Target: nonstructural protein from Microviridae sp. (possibly one domain of it): MGVHAPSSSIKGHNMTNQMYSIYDEIIQTYNLPFTAINDADAMRMFYNASLNEDTTLHKSPTDFTLYYVAEYNSDTGSYNNITPPKQIIKLTSLNQQNQINE

Starting nanobody binder, numbered sequentially: QVQLQESGGGLVQAGGSLRLSCAVSGSTVSDYDVGWYRQAPGKQREFVASILSDGLILYRDSVKGRFTISRDNAKNTVYLQMNSLKPEDTAVYYCNAVLWEDPEDGRYTNYWGQGTQVTVSS

Structure prediction before any mutation:
Amino acid sequence: MGVHAPSSSIKGHNMTNQMYSIYDEIIQTYNLPFTAINDADAMRMFYNASLNEDTTLHKSPTDFTLYYVAEYNSDTGSYNNITPPKQIIKLTSLNQQNQINE
Amino acid sequence: QVQLQESGGGLVQAGGSLRLSCAVSGSTVSDYDVGWYRQAPGKQREFVASILSDGLILYRDSVKGRFTISRDNAKNTVYLQMNSLKPEDTAVYYCNAVLWEDPEDGRYTNYWGQGTQVTVSS
């Protein structure tokens, strides 16, 4: 991810290179990873998945935490693991953040 | 052409407040997912807060309750109100704006500002 001065606008046609997973604290298992362009995008996907009332994400939000688990290089097809996985946010924290802000 | 201009950084004592602004020019701010990231020297850039085009608001855990992100469509500006500042909040704060052109194809336009320094003294 590019930084600082001088910073420029970047128009991207590339697929996302960051990989995230939802960790189930009860069965101690990471779900299949998914890609996102950045942490905010991953958090949006996590929150939206929890809105489905038929899922354990919705029914038991205390059990789930979003992690950043790997980078994927689309030029080479290779992965670079984030070791240990970086905790991004607990689902309960996302739900609390959005109860008032509309 | 779309550009982002951050402002509002500075030096403040611990416990103090600052309000960062991200003024968007060349496009309509409400079409974008707009957020703030920060980077301290020797550390990786980290997510702080975001307000998405549909109104969803996201915070990192460590700033929840102290920082408030908001959008003023009339001024085409996103704000980050930072209260109860701590020395560990010291960083360069960057505004980021993402326009999803074709989500099914993964196509997007991504813009970054130049950054504004926030320094919190103990």

Every structure and outcome here is a computer prediction, with no laboratory measurement behind it.

## Round 1

Is L52W/I57A/Y108T likely to make the binder stickier?

Result: No, likely far less sticky than the starting design, which remains the current lead. Originally, L52 lies against target R44, I57 makes a backbone hydrogen bond with target N98, and Y108 rests on target I37. The variant has no reliable pose, so no single substitution can be blamed.

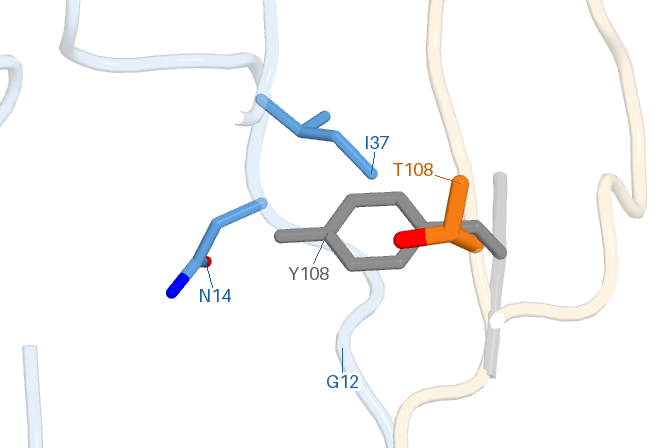
Y108T overlaid on the earlier pose near target G12, N14 and I37, with old side chains gray, new ones orange and target residues blue. Each close-up shows one of several predicted models, with close polar atoms joined by dashes; the text goes by what most predictions agree on, which may be fewer bonds.

## Round 2

Should R107L bind worse than the current lead?

Result: No, it should bind about the same, and the lead stays. In CDR3, R107 touches and hydrogen-bonds to target H13, whereas leucine finds no lasting contact. That interaction apparently contributes little.

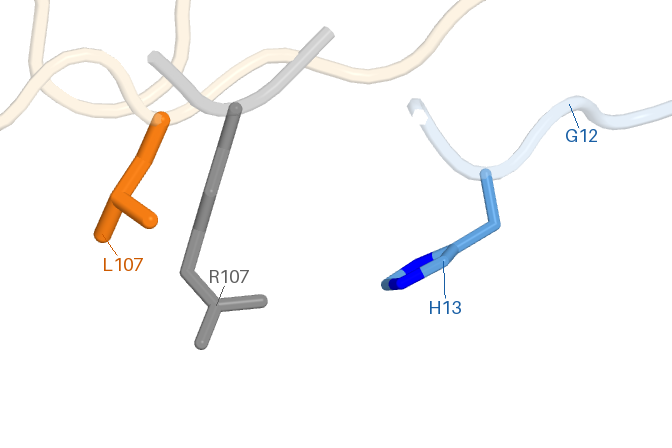
R107L beside target G12 and H13.

## Round 3

True or false: V98Y/R107S/T109F is predicted to bind less tightly than the current lead.

Result: True, far less tightly. In the lead, these CDR3 residues meet target I37, H13 and K11, respectively. The variant cannot be placed with confidence. Since R107 seems dispensable, crowding by the new rings is a plausible but untested cause.

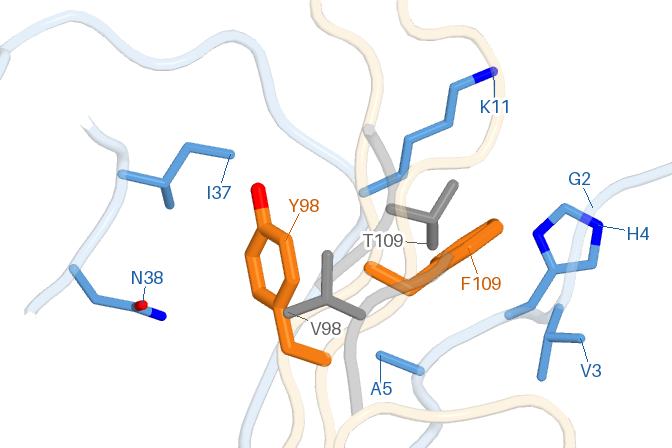
V98Y and T109F with target residues including K11, I37 and N38.

## Round 4

Suppose G106R were introduced. What would happen to binding?

Result: It would likely improve, and this variant becomes the current lead. G106 in CDR3 only grazes target N14 and M15. Arginine offers a long, positively charged side chain that forms a salt bridge with target D41, the probable source of the gain.

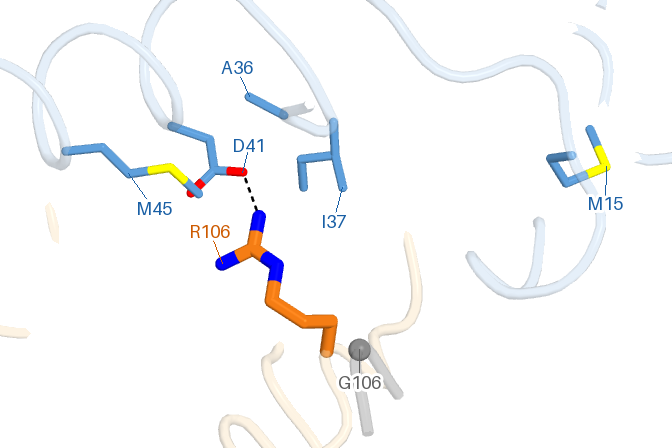
G106R near target M15, I37, D41 and M45.

## Round 5

What does I57M/Y59L do to predicted affinity?

Result: It reduces it, so the lead stays. These CDR2 positions keep their backbone hydrogen bonds to target N98 and Q97, and L59 touches Q97 as tyrosine did. Binder K64 no longer leans on Q97, but the contacts otherwise do little to explain the decline.

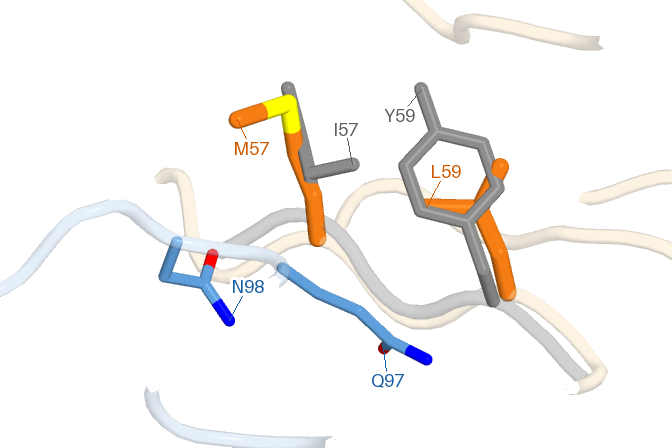
I57M and Y59L beside target Q97 and N98.

## Round 6

Is W100T likely to make the binder stickier?

Result: No, likely less sticky. W100 in CDR3 covers target I37 and D41, while the much smaller threonine holds no consistent contact. Binder R106 also loses its salt bridge to D41, suggesting that tryptophan both supplies contact surface and helps position the arginine.

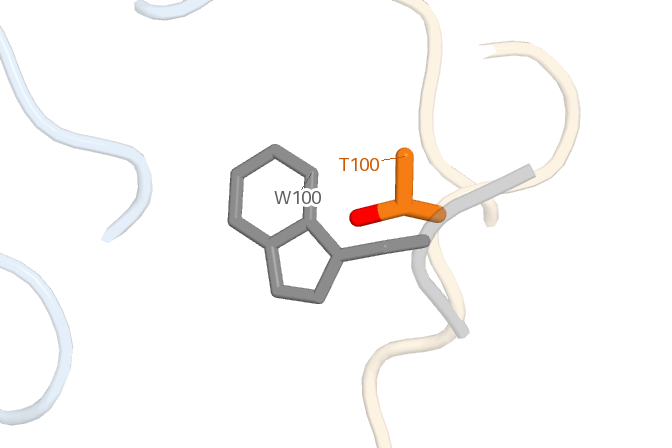
W100T with the old binder overlaid on the new pose and no target residue near enough to draw.

## Round 7

Should L52D/E101D/D105Q bind worse than the current lead?

Result: Yes, it should bind far worse. In the lead, L52 rests against target R44, E101 has no stable partner, and D105 brushes target H13. Aspartate could in principle pair with R44, but no dependable pose emerges, leaving the cause unresolved.

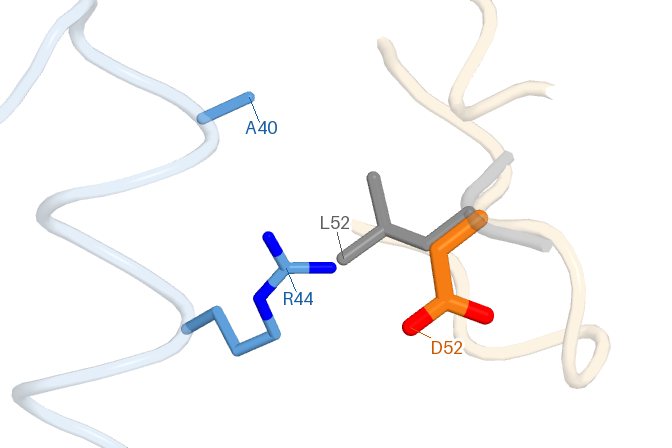
L52D overlaid on the earlier pose near target A40 and R44.

## Round 8

True or false: L52F/L56F is predicted to bind less tightly than the current lead.

Result: False; it is predicted to bind more tightly and becomes the lead. In CDR2, F52 keeps leucine's contact with target R44 and adds A40, while F56 keeps target R44 and Y47 and adds N98. Flat rings plausibly suit the arginine and tyrosine on this helix, though neither substitution is tested alone.

Binder D54 replaces D33 as R44's salt-bridge partner, and binder L58 moves from target A40 to R44. In the framework, R45 gains a backbone hydrogen bond with target K86, while K64 loses its bond to target Q96.

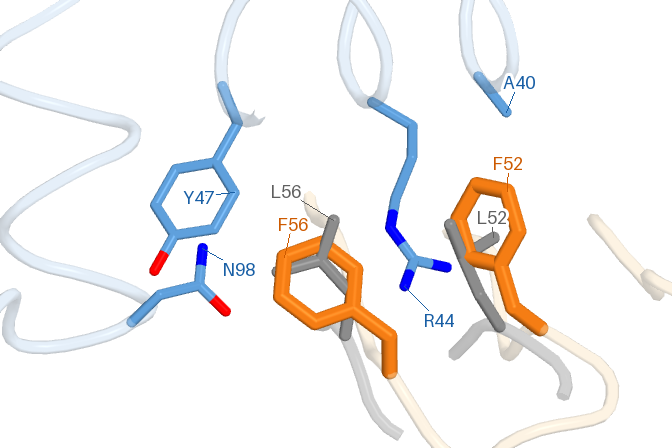
L52F and L56F with target A40, R44, Y47 and N98.

## Round 9

Suppose L58Q/W100I/R106Y were introduced. What would happen to binding?

Result: It would probably weaken greatly. The lead sets L58 against target M43 and R44, W100 against target I37, and R106 against target D41. The variant has no trustworthy pose. Losing hydrophobic surface and a positive charge together may be responsible.

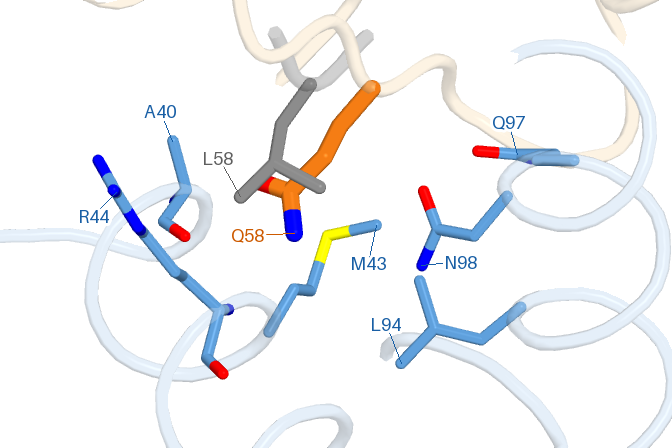
L58Q with target residues including A40, M43 and R44.

## Round 10

What does F56L/W100Y/T109S do to predicted affinity?

Result: It reduces it. L56 keeps target R44 and Y47 but gives up N98. Y100 still touches target I37 and adds hydrogen bonds to D41 and R44, while position 109 remains peripheral. Binder Y108 gains contact with target M15, and binder D33 takes over R44 from D54. However, R106 loses its salt bridge, as with W100T, and the new bonds apparently cannot offset the losses.

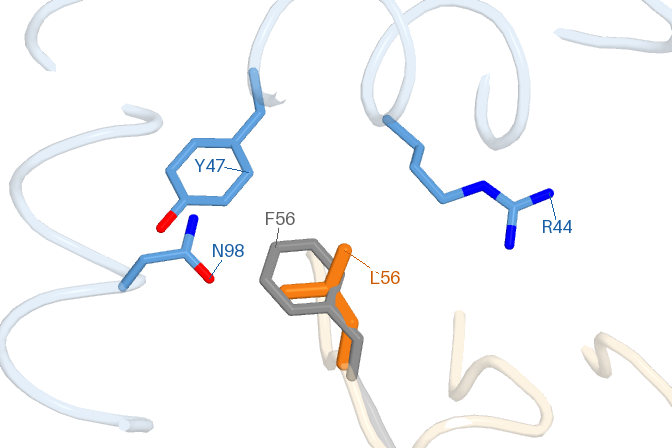
F56L beside target R44, Y47 and N98.

## Round 11

Is F56Y/V98L/W100F likely to make the binder stickier?

Result: No, likely far less sticky. In the lead, F56 meets target R44, Y47 and N98, while V98 and W100 share target I37. Each substitution is conservative, yet together they leave no credible pose. These sites may demand a close fit in shape.

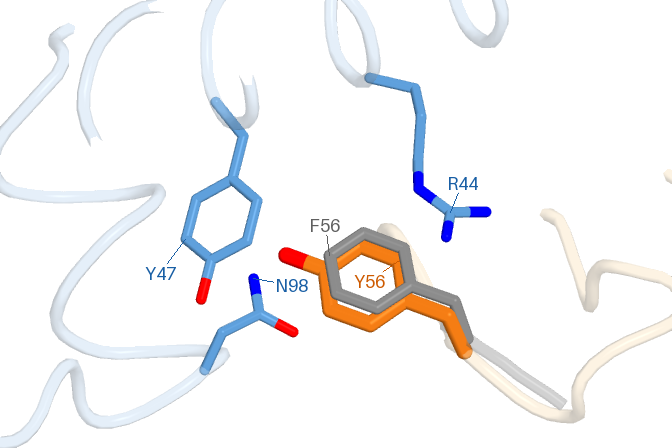
F56Y overlaid on the earlier pose near target R44, Y47 and N98.

## Round 12

Should F52V/L58Y/Y108A bind worse than the current lead?

Result: Yes, it should bind far worse. V52 loses target A40 and scarcely reaches R44. Y58 keeps target M43 and R44 and adds L94, while A108 trades tyrosine's hold on target N14 and I37 for glancing contacts. Binder F56 leaves R44 and Y47, and D33 again replaces D54 at R44. Disruption of the CDR2 cluster is a plausible cause.

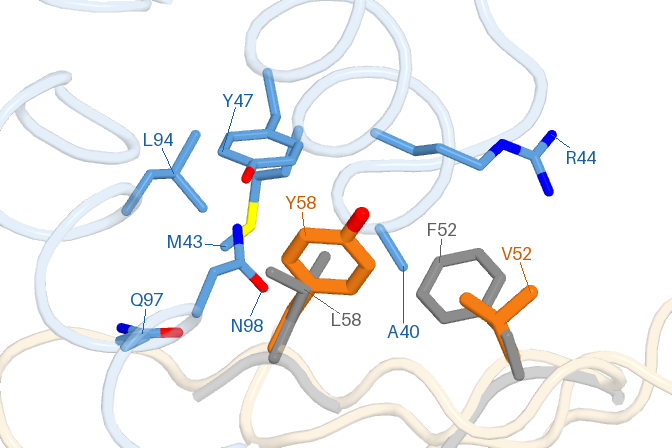
F52V and L58Y with target residues including A40, M43, R44 and L94.

## Round 13

True or false: Y108A/T109E/N110M is predicted to bind less tightly than the current lead.

Result: False; it is predicted to bind more tightly and becomes the lead. A108 forms a main-chain hydrogen bond with target N14. M110 gives up asparagine's backbone bond to target G12 and covers N14 and I37, as Y108 used to. Position 109 still only skims the target. Binder W100, E101 and Y37 gain contacts with target T16, H13 and D39, respectively.

Flexible, hydrophobic methionine may take over tyrosine's packing role, although the credit cannot be divided. Y108A also appears in round 12, so its effect needs reading in context.

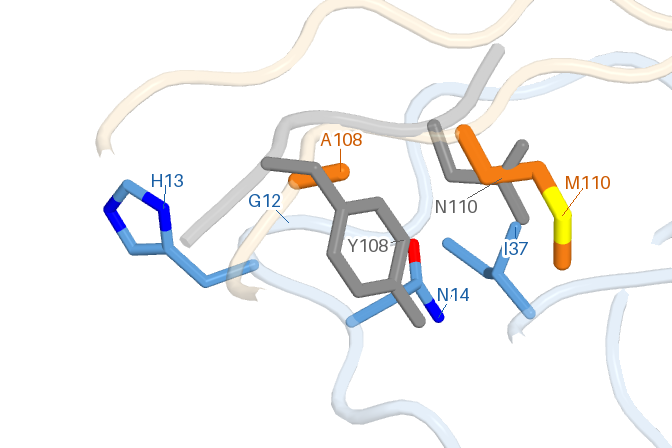
Y108A and N110M with target G12, H13, N14 and I37.

## Round 14

Suppose I57V/A108G were introduced. What would happen to binding?

Result: Probably little change, and the lead stays. Position 57 remains at the fringe of target Q97 and N98. Glycine preserves the main-chain bond to target N14, which needs no side chain. The pose shifts, separating binder E101 from target H13 and M110 from N14 at little apparent cost.

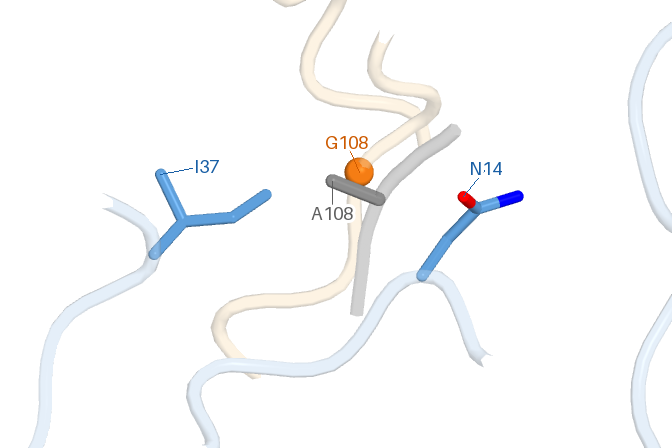
A108G near target N14 and I37.

## Round 15

What does A108Q do to predicted affinity?

Result: It reduces it. Glutamine reaches target I37 but loses alanine's main-chain bond to N14, and binder W100 parts from target T16. With M110 present, a small residue here seems to let the backbones approach each other.

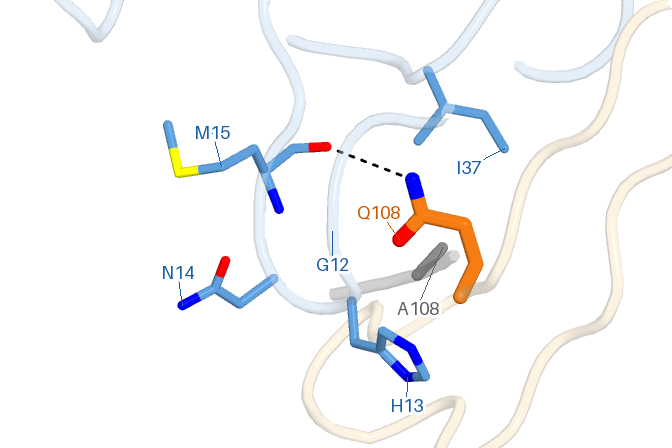
A108Q with target residues including N14, M15 and I37.

## Round 16

Is Y59G/R106S likely to make the binder stickier?

Result: No, likely less sticky. G59 loses the backbone bond to target Q97. S106 makes a main-chain bond with target T16 but forfeits arginine's salt bridge to D41 and its packing against T16 and M45. Binder L58 gains target L94, but binder Y37, F47 and M110 lose packing against target N38, D39 and I37, respectively. The missing charge probably matters, though Y59G may contribute.

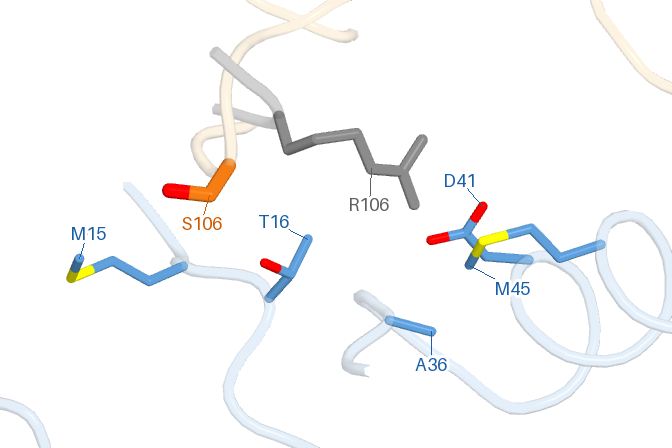
R106S near target T16, D41 and M45.

## What this target wants

The best design is the round 13 lead, carrying L52F/L56F/G106R/Y108A/T109E/N110M. It has a confidently modelled interface and is predicted to bind far better than the starting design.

Final sequence: QVQLQESGGGLVQAGGSLRLSCAVSGSTVSDYDVGWYRQAPGKQREFVASIFSDGFILYRDSVKGRFTISRDNAKNTVYLQMNSLKPEDTAVYYCNAVLWEDPEDRRAEMYWGQGTQVTVSS

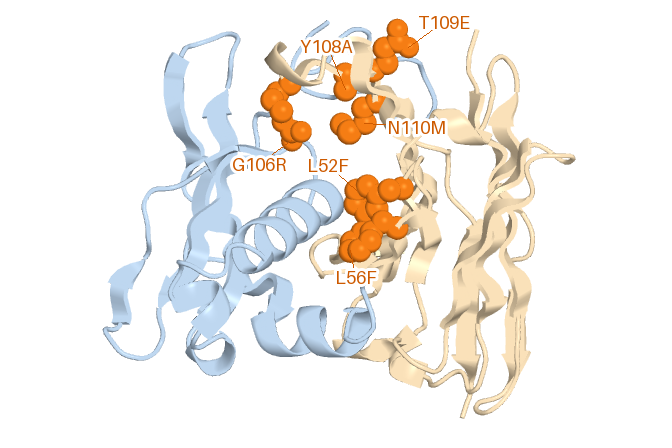
The final complex, with the target pale blue, the binder pale orange and changed side chains as orange spheres.

Against the target helix bearing A40, M43, R44 and Y47, the predictions favor phenylalanines at binder positions 52 and 56, beside L58 and the acidic D54. Framework Y37 and F47, never varied, meet target N38 to A40.

In CDR3, they favor arginine at 106 for target D41, and V98, W100 and M110 around target I37. Alongside M110, position 108 does best with alanine or glycine, which bond to the backbone of target N14. Binder position 107 tolerates leucine.

The predictions argue against shrinking W100, removing the charge at 106, or putting glutamine at 108. Tryptophan, aspartate or valine at 52 and larger residues at 98 also warrant caution, though these appear only in combination with other substitutions.